The target is archaeal ribonuclease P protein component 1: MDMKHHSWLGRTLNVIDSSDVSLIGMKGLVLDETRETIVISHDEQTKTLGKQAIRFTVDDSKVINGSLVRQRAEDRINRNYKEDAE

The starting design is a 91-residue minibinder: SKKERLEYIKARVKVIQAVREKSEKDRKIVKEIMDEFLKTGDTEKFLKKLFDILGDKLGKAKDTFKKLFKKMDKKSARRYVRRLKKILFNQ

In silico complex, binder last:
Amino acid sequence: MDMKHHSWLGRTLNVIDSSDVSLIGMKGLVLDETRETIVISHDEQTKTLGKQAIRFTVDDSKVINGSLVRQRAEDRINRNYKEDAE
Amino acid sequence: SKKERLEYIKARVKVIQAVREKSEKDRKIVKEIMDEFLKTGDTEKFLKKLFDILGDKLGKAKDTFKKLFKKMDKKSARRYVRRLKKILFNQ
């Protein structure tokens, strides 16, 4: 399932890979999204993740490269941006 | 305040999850309720119909969501429902 152009709000995000090793395997409920960040609830704590630092899944989706989806949620869902090669 | 904003964000997420857990039939009804609001602007009817479908499992989130929605001016409320509809139905 490809979640790149769907809303992530209220779905479970799982960090598959990151330049920050401490983030790998982190899971949380997506609370909010900005152009450059995703806010999750992890272990009842709010965590703000930089999109550029992570590769992740949403509800066991195909892996999403966070560096390629750095736009406002509305623009990503509507594809109102120029897509870069992975 | 930051605490109040977080409460509204969490309430929105609980409403989103509650709608997603409904049958296909009930999700279509929720979409129709949102479309009706976008046409009429009738806040009280929207909130009554929405939570009649979603039930009482939402607890505090129901009241928090209603509080947020009733504080909005007409333009902001329409934009909020448009965004919520897109989140739920990709439209």

The binder's first helix lies against target Leu9, Arg11, Leu29, Leu31 and Asp32, mostly strand residues. Its fifth helix reaches target loop residues Ser7, Leu9 and Asn78. All structures and binding effects here are computed, and none has been tested experimentally.

The first variant puts valine in place of binder Arg12, which salt-bridges target Asp32, and glutamine in place of binder Arg20, which hydrogen-bonds to the target's Leu9 backbone and rests against its Arg11. The predicted verdict is strongly destabilizing for binding. No reliable pose emerges, and either substitution could be responsible.

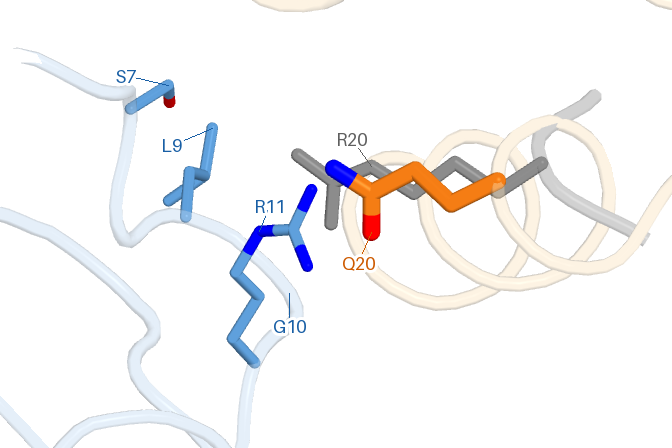
Glutamine in place of Arg20 near target Leu9 and Arg11, with the old side chain gray, the new orange and target residues blue. These views use one predicted model apiece and draw its polar contacts as dashes; the discussion ignores those that don't recur across predictions.

Valine in place of Arg12 now comes with tryptophan in place of Arg20, changing the same contacts. What this does to predicted binding is weaken it greatly. The binder has no dependable placement, perhaps because two polar anchors go at once.

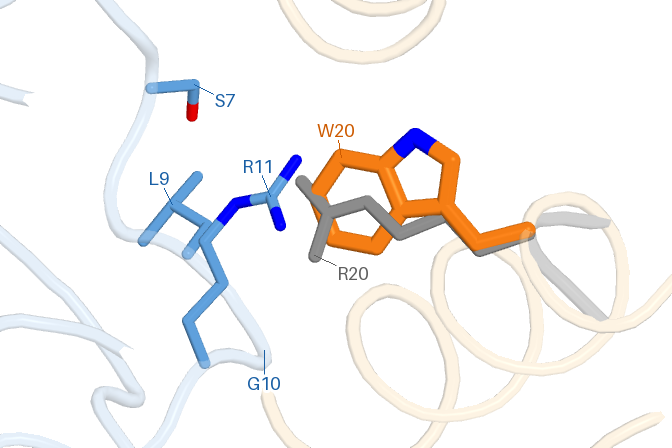
Tryptophan in place of Arg20, overlaid on the parent pose near target Leu9 and Arg11.

Next come tryptophan in place of Val13, which touches target Leu29 and Leu31, and histidine in place of Gln17, which touches target Leu29. Predicted affinity is much diminished versus the parent sequence. The pose is uncertain, so crowding by tryptophan is only a guess.

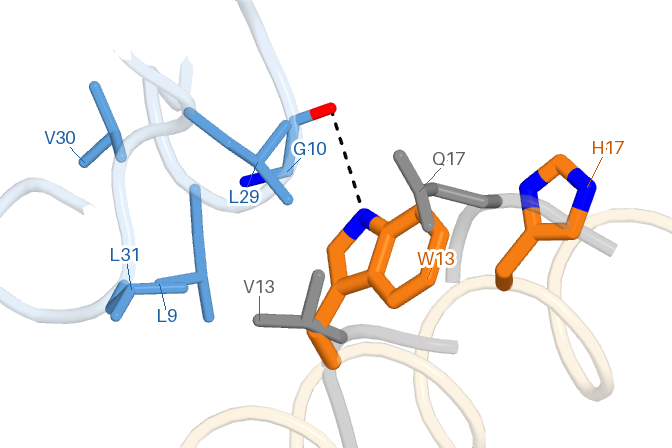
Tryptophan in place of Val13 and histidine in place of Gln17, near target Leu29 and Leu31.

Glutamate in place of Arg20, alone, reverses the charge beside target Arg11. The modeled verdict is strongly destabilizing, with no settled pose. Opposite charges look attractive, but glutamate cannot donate a hydrogen bond to the target's backbone, which may matter more.

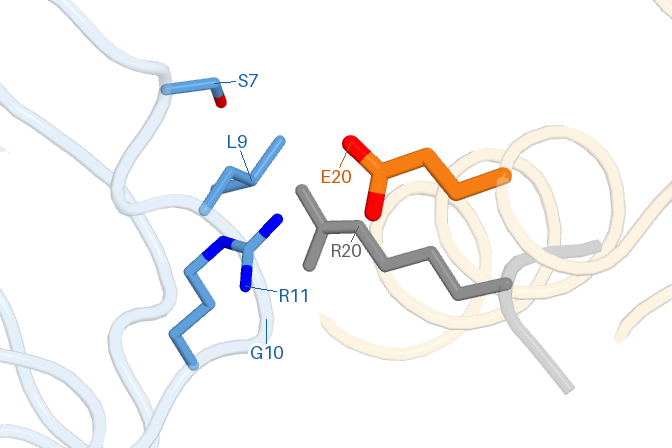
Glutamate in place of Arg20, near target Leu9 and Arg11.

The same glutamate is then paired with phenylalanine in place of Gln17, a neighbor of target Leu29. The pair greatly weakens predicted binding. Placement is again unreliable, so the aromatic ring apparently offers no rescue.

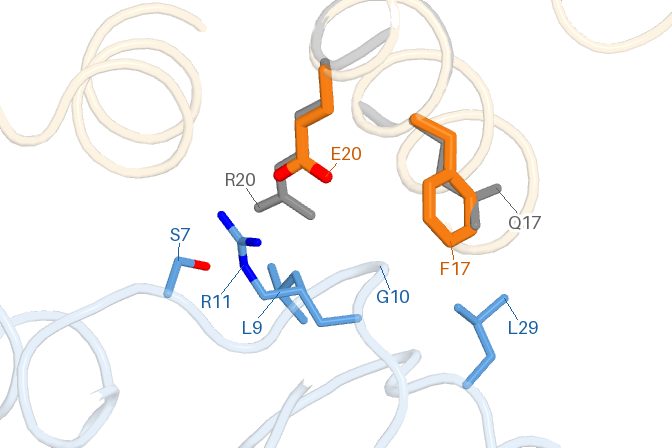
Glutamate in place of Arg20 and phenylalanine in place of Gln17, overlaid on the parent pose near target Arg11 and Leu29.

Phenylalanine in place of Leu6, which grazes target Leu31 and Thr46, accompanies tyrosine in place of the backbone-bonding Arg20. Computed affinity falls far below the parent's. Phenylalanine packs against both neighbors, and tyrosine keeps the bond to target Leu9, although binder Lys86 loses its bond to target Asn78. These contacts hardly explain so large a drop.

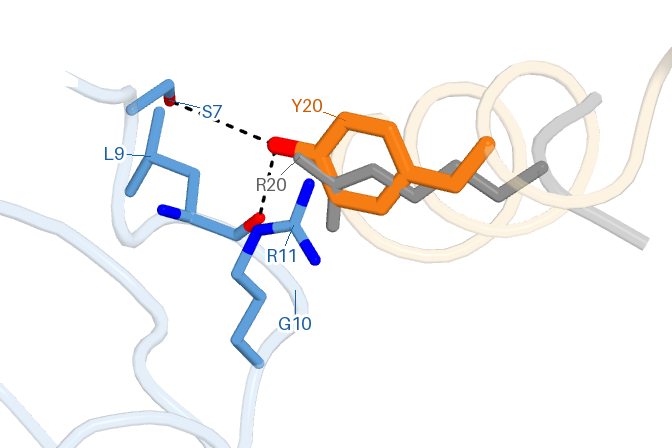
Tyrosine in place of Arg20, near target Leu9, Gly10 and Arg11.

On the fifth helix, glutamine goes in place of Lys86, which hydrogen-bonds to target Asn78. The predicted verdict is stabilizing for binding. Glutamine keeps that bond, adds one to the target's Glu74 backbone and packs against its Glu74 and Ile77, while binder Gln17 gains a bond to the target's Gly10 backbone. A shorter, neutral side chain seems to fit better here, and this becomes the parent sequence.

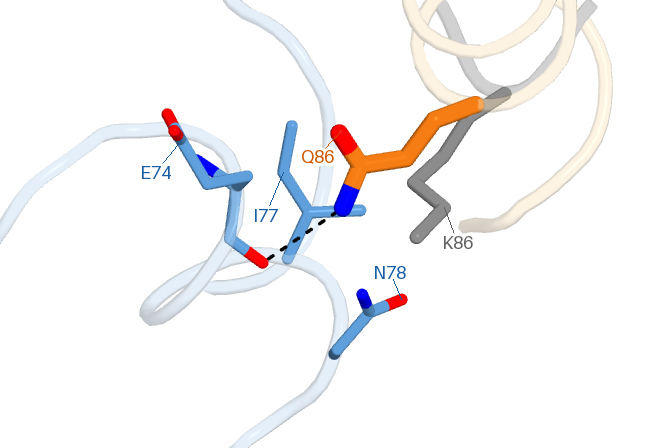
Glutamine in place of Lys86, near target Glu74, Ile77 and Asn78.

Phenylalanine in place of the lightly engaged Leu6 returns, with proline in place of Arg83, which salt-bridges target Glu74. Together they weaken modeled binding sharply. Phenylalanine touches target Thr46, but proline finds no stable partner, and binder Gln86 lets go of target Glu74. Proline removes a charge pair and may also distort the helix.

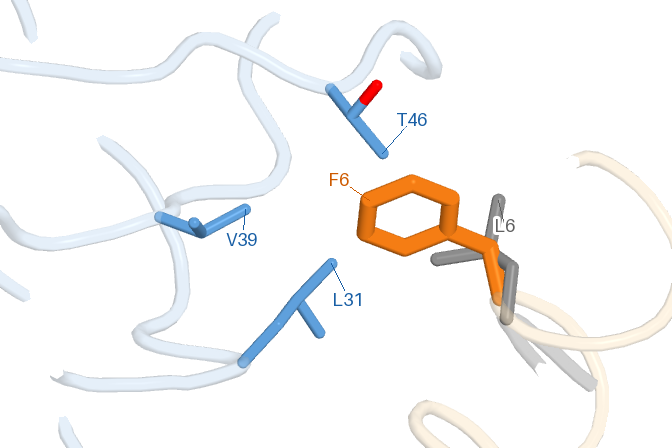
Phenylalanine in place of Leu6, near target Leu31 and Thr46.

Glutamate in place of Ile9 and arginine in place of Val13 change two residues touching target Leu31, the former also touching target Asp32. Expected affinity is greatly diminished, and no trustworthy pose results. Putting two charges against a leucine surface is plausibly costly, as is glutamate beside aspartate.

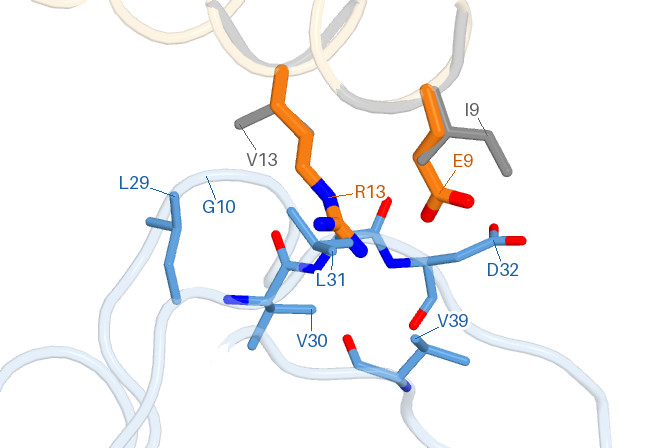
Glutamate in place of Ile9 and arginine in place of Val13, overlaid on the parent pose near target Leu31 and Asp32.

Asparagine in place of Arg20 shortens the side chain that meets target Leu9 and Arg11. The computed verdict is strongly destabilizing. Asparagine only brushes target Arg11, and binder Gln86 loses target Ile77. It can donate a hydrogen bond but probably lacks the reach.

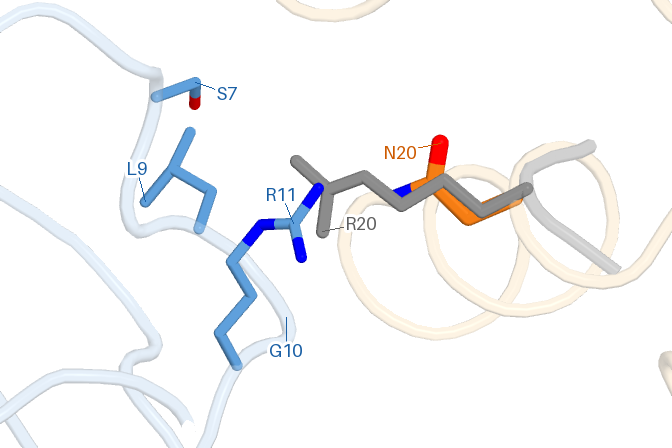
Asparagine in place of Arg20, near target Leu9 and Arg11.

Another variant has glutamate in place of Arg5, which skims target Asp32, and arginine in place of Val13, which sits on target Leu31. The effect is to weaken predicted binding severely, leaving the pose unresolved. Repulsion from target Asp32 may contribute.

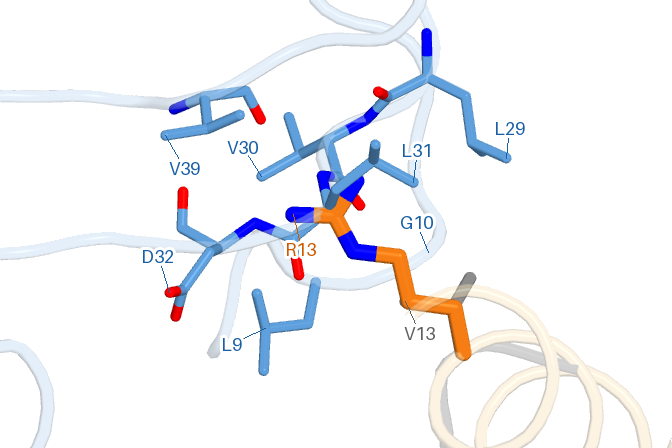
Arginine in place of Val13, overlaid on the parent pose near target Leu29 and Leu31.

Methionine in place of Arg12 and tryptophan in place of Arg83 change the salt-bridge partners of target Asp32 and Glu74. Predicted affinity is diminished. Methionine meets target Leu9 and tryptophan covers target Ala73, Glu74 and Ile77, but binder Ile9 loses target Asp32 and binder Gln86 loses target Glu74. The new packing apparently does not repay the lost charge pairs.

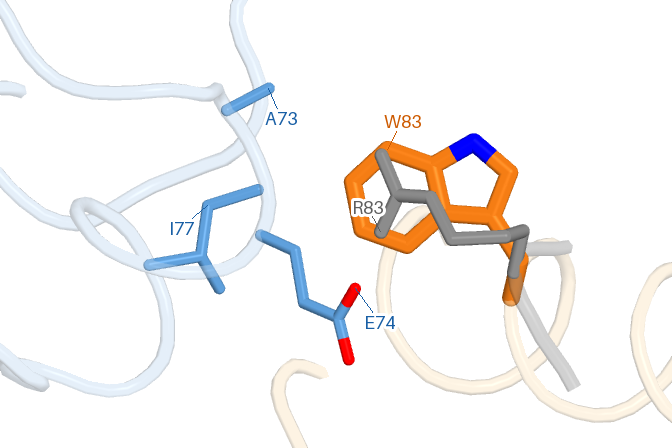
Tryptophan in place of Arg83, near target Ala73, Glu74 and Ile77.

Alanine goes in place of Val13, on target Leu31, and leucine in place of Gln86, which hydrogen-bonds to target Glu74 and Asn78. The modeled verdict is stabilizing, and both carry forward. Alanine still reaches target Leu31, while leucine lies against target Glu74, Ile77 and Tyr81. Binder Arg82 gains a bond to the target's Lys82 backbone, though binder Gln17 loses its backbone bond. Leucine probably suits the nonpolar isoleucine and tyrosine surfaces, but its effect is not isolated.

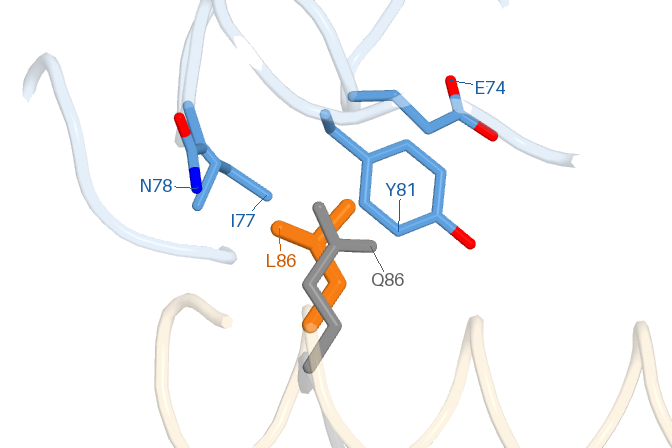
Leucine in place of Gln86, near target Glu74, Ile77 and Tyr81.

Tryptophan in place of Ile16 enlarges a residue resting on target Leu9. What it does to predicted binding is weaken it greatly. No convincing pose remains, suggesting too little room for the ring.

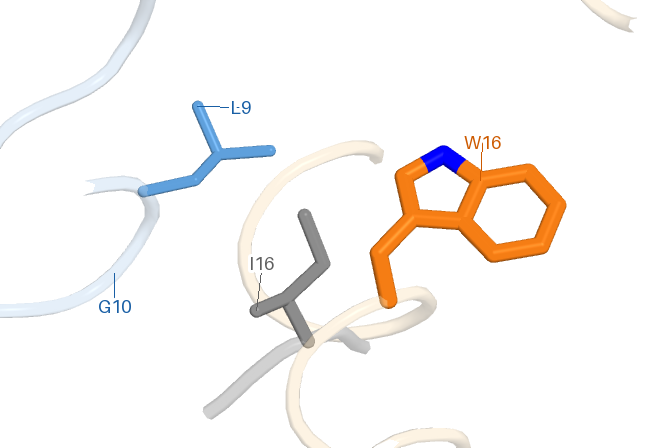
Tryptophan in place of Ile16, near target Leu9 and Gly10.

Leucine in place of Ile9, on target Leu31, comes with glycine in place of Ile87, on target Ser7 and Leu9. Computed affinity is far below the parent's. The new leucine shifts to target Asp32, glycine scarcely reaches target Ser7, and binder Ala13 and Arg82 lose contacts. Glycine likely leaves a gap and loosens the helix.

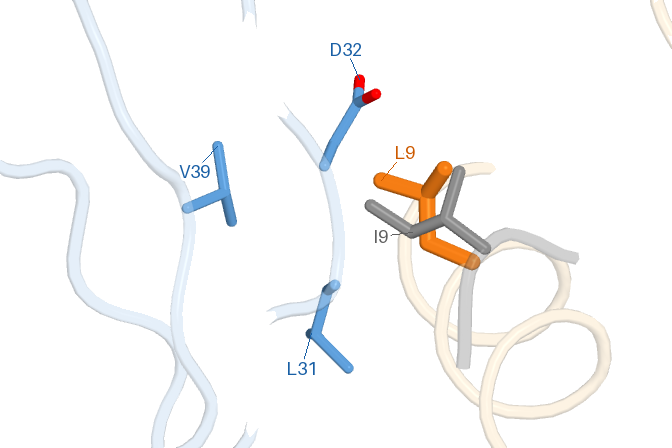
Leucine in place of Ile9, near target Leu31 and Asp32.

Arginine in place of Ala13, on target Leu31, is combined with histidine in place of Ile87, on target Ser7 and Leu9. The predicted verdict is destabilizing. Yet arginine lies along target Gly10, Leu29 and Leu31, and histidine keeps the old packing while hydrogen-bonding to target Ser7. The contacts give no clear reason for the decline.

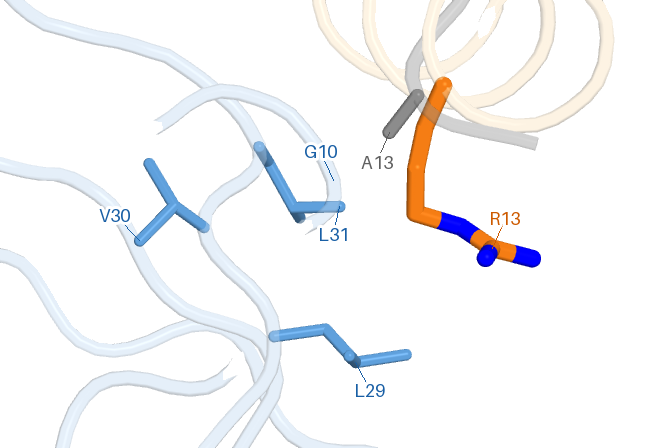
Arginine in place of Ala13, near target Gly10, Leu29 and Leu31.

Alanine in place of Arg20, the partner of the target's Leu9 backbone, accompanies histidine in place of Arg78, which grazes target Ala85 and Glu86. These weaken modeled binding greatly, with no reliable placement. Losing the backbone bond is the likely cause, though the histidine is not tested alone.

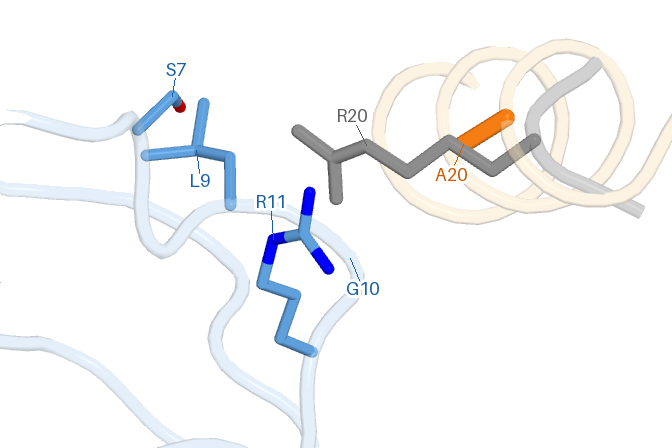
Alanine in place of Arg20, overlaid on the parent pose near target Leu9 and Arg11.

Isoleucine goes in place of Leu6, on target Thr46, and leucine in place of Ile9, on target Leu31. Predicted affinity improves, and both join the parent sequence. Isoleucine keeps target Thr46, leucine moves to target Asp32, and binder Gln17 regains its bond to target Gly10, while binder Ala13 slips off target Leu31. The helix may be seated better. This also points to glycine as the problem when it accompanied the same leucine.

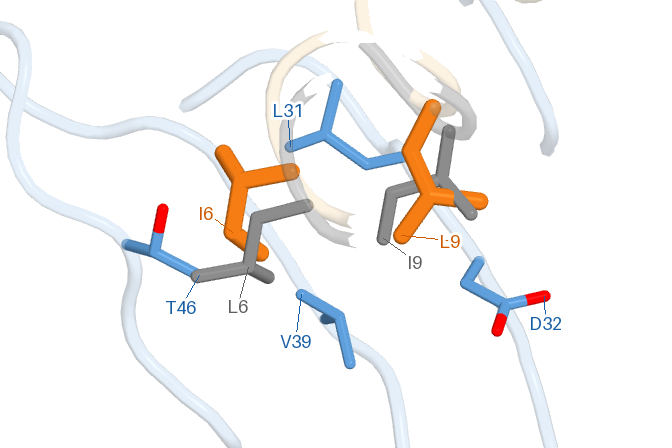
Leucine in place of Ile9 and isoleucine in place of Leu6, near target Leu31, Asp32 and Thr46.

Valine goes in place of Ala13, now only skimming target Gly10 and Leu29 through Leu31, and glutamine in place of Ile87, on target Ser7 and Leu9. The computed verdict is stabilizing, and both are kept. Valine contacts target Gly10, Leu29 and Leu31. Glutamine retains the old packing, and both it and binder Arg20 hydrogen-bond to target Ser7. Fuller packing and the added bonds may each help.

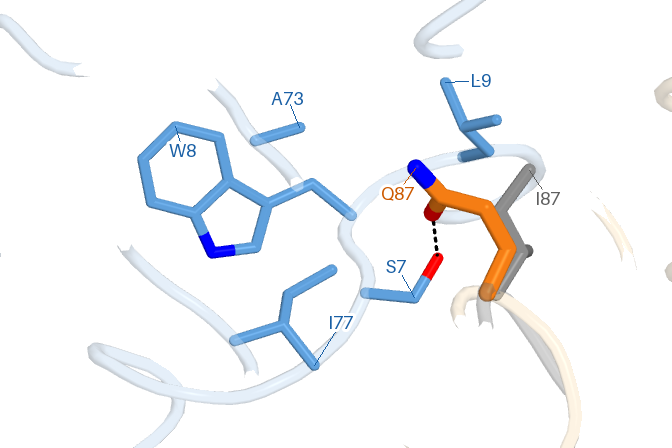
Glutamine in place of Ile87, near target Ser7 and Leu9.

That variant is the best overall and is predicted to bind far better than the start. It carries binder Ile6, Leu9, Leu86 and Gln87, with Val13 restored: SKKERIEYLKARVKVIQAVREKSEKDRKIVKEIMDEFLKTGDTEKFLKKLFDILGDKLGKAKDTFKKLFKKMDKKSARRYVRRLKLQLFNQ

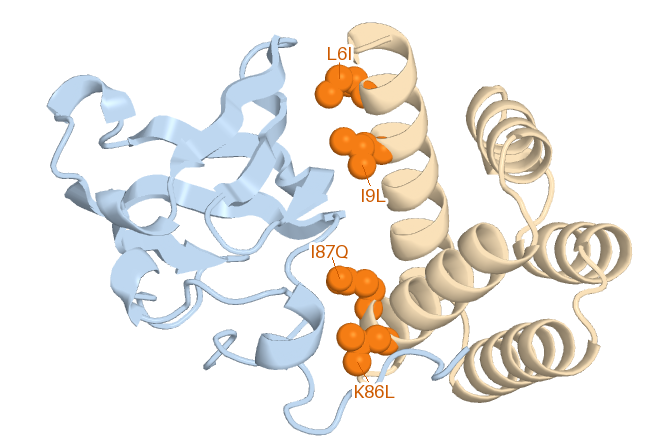
The final complex, with the target pale blue, the binder pale orange and side chains that differ from the start as orange spheres.

The predictions favor aliphatic side chains at binder positions 6, 9, 13 and 16, facing the target's Thr46, Asp32 and leucines. They favor arginine at binder position 20, reaching the target's Leu9 backbone despite the nearby positive charge, and arginines at binder positions 12 and 83 to pair with target Asp32 and Glu74. The preferred design also has leucine at 86 against target Ile77 and Tyr81, and glutamine at 87 to pack against and bond with target Ser7.

The models argue most directly against replacing binder Arg20 or putting tryptophan at 16. With less certainty, since these changes come in pairs, they disfavor bulky residues at binder position 13, acidic residues near target Asp32, and proline or glycine in the binder's fifth helix.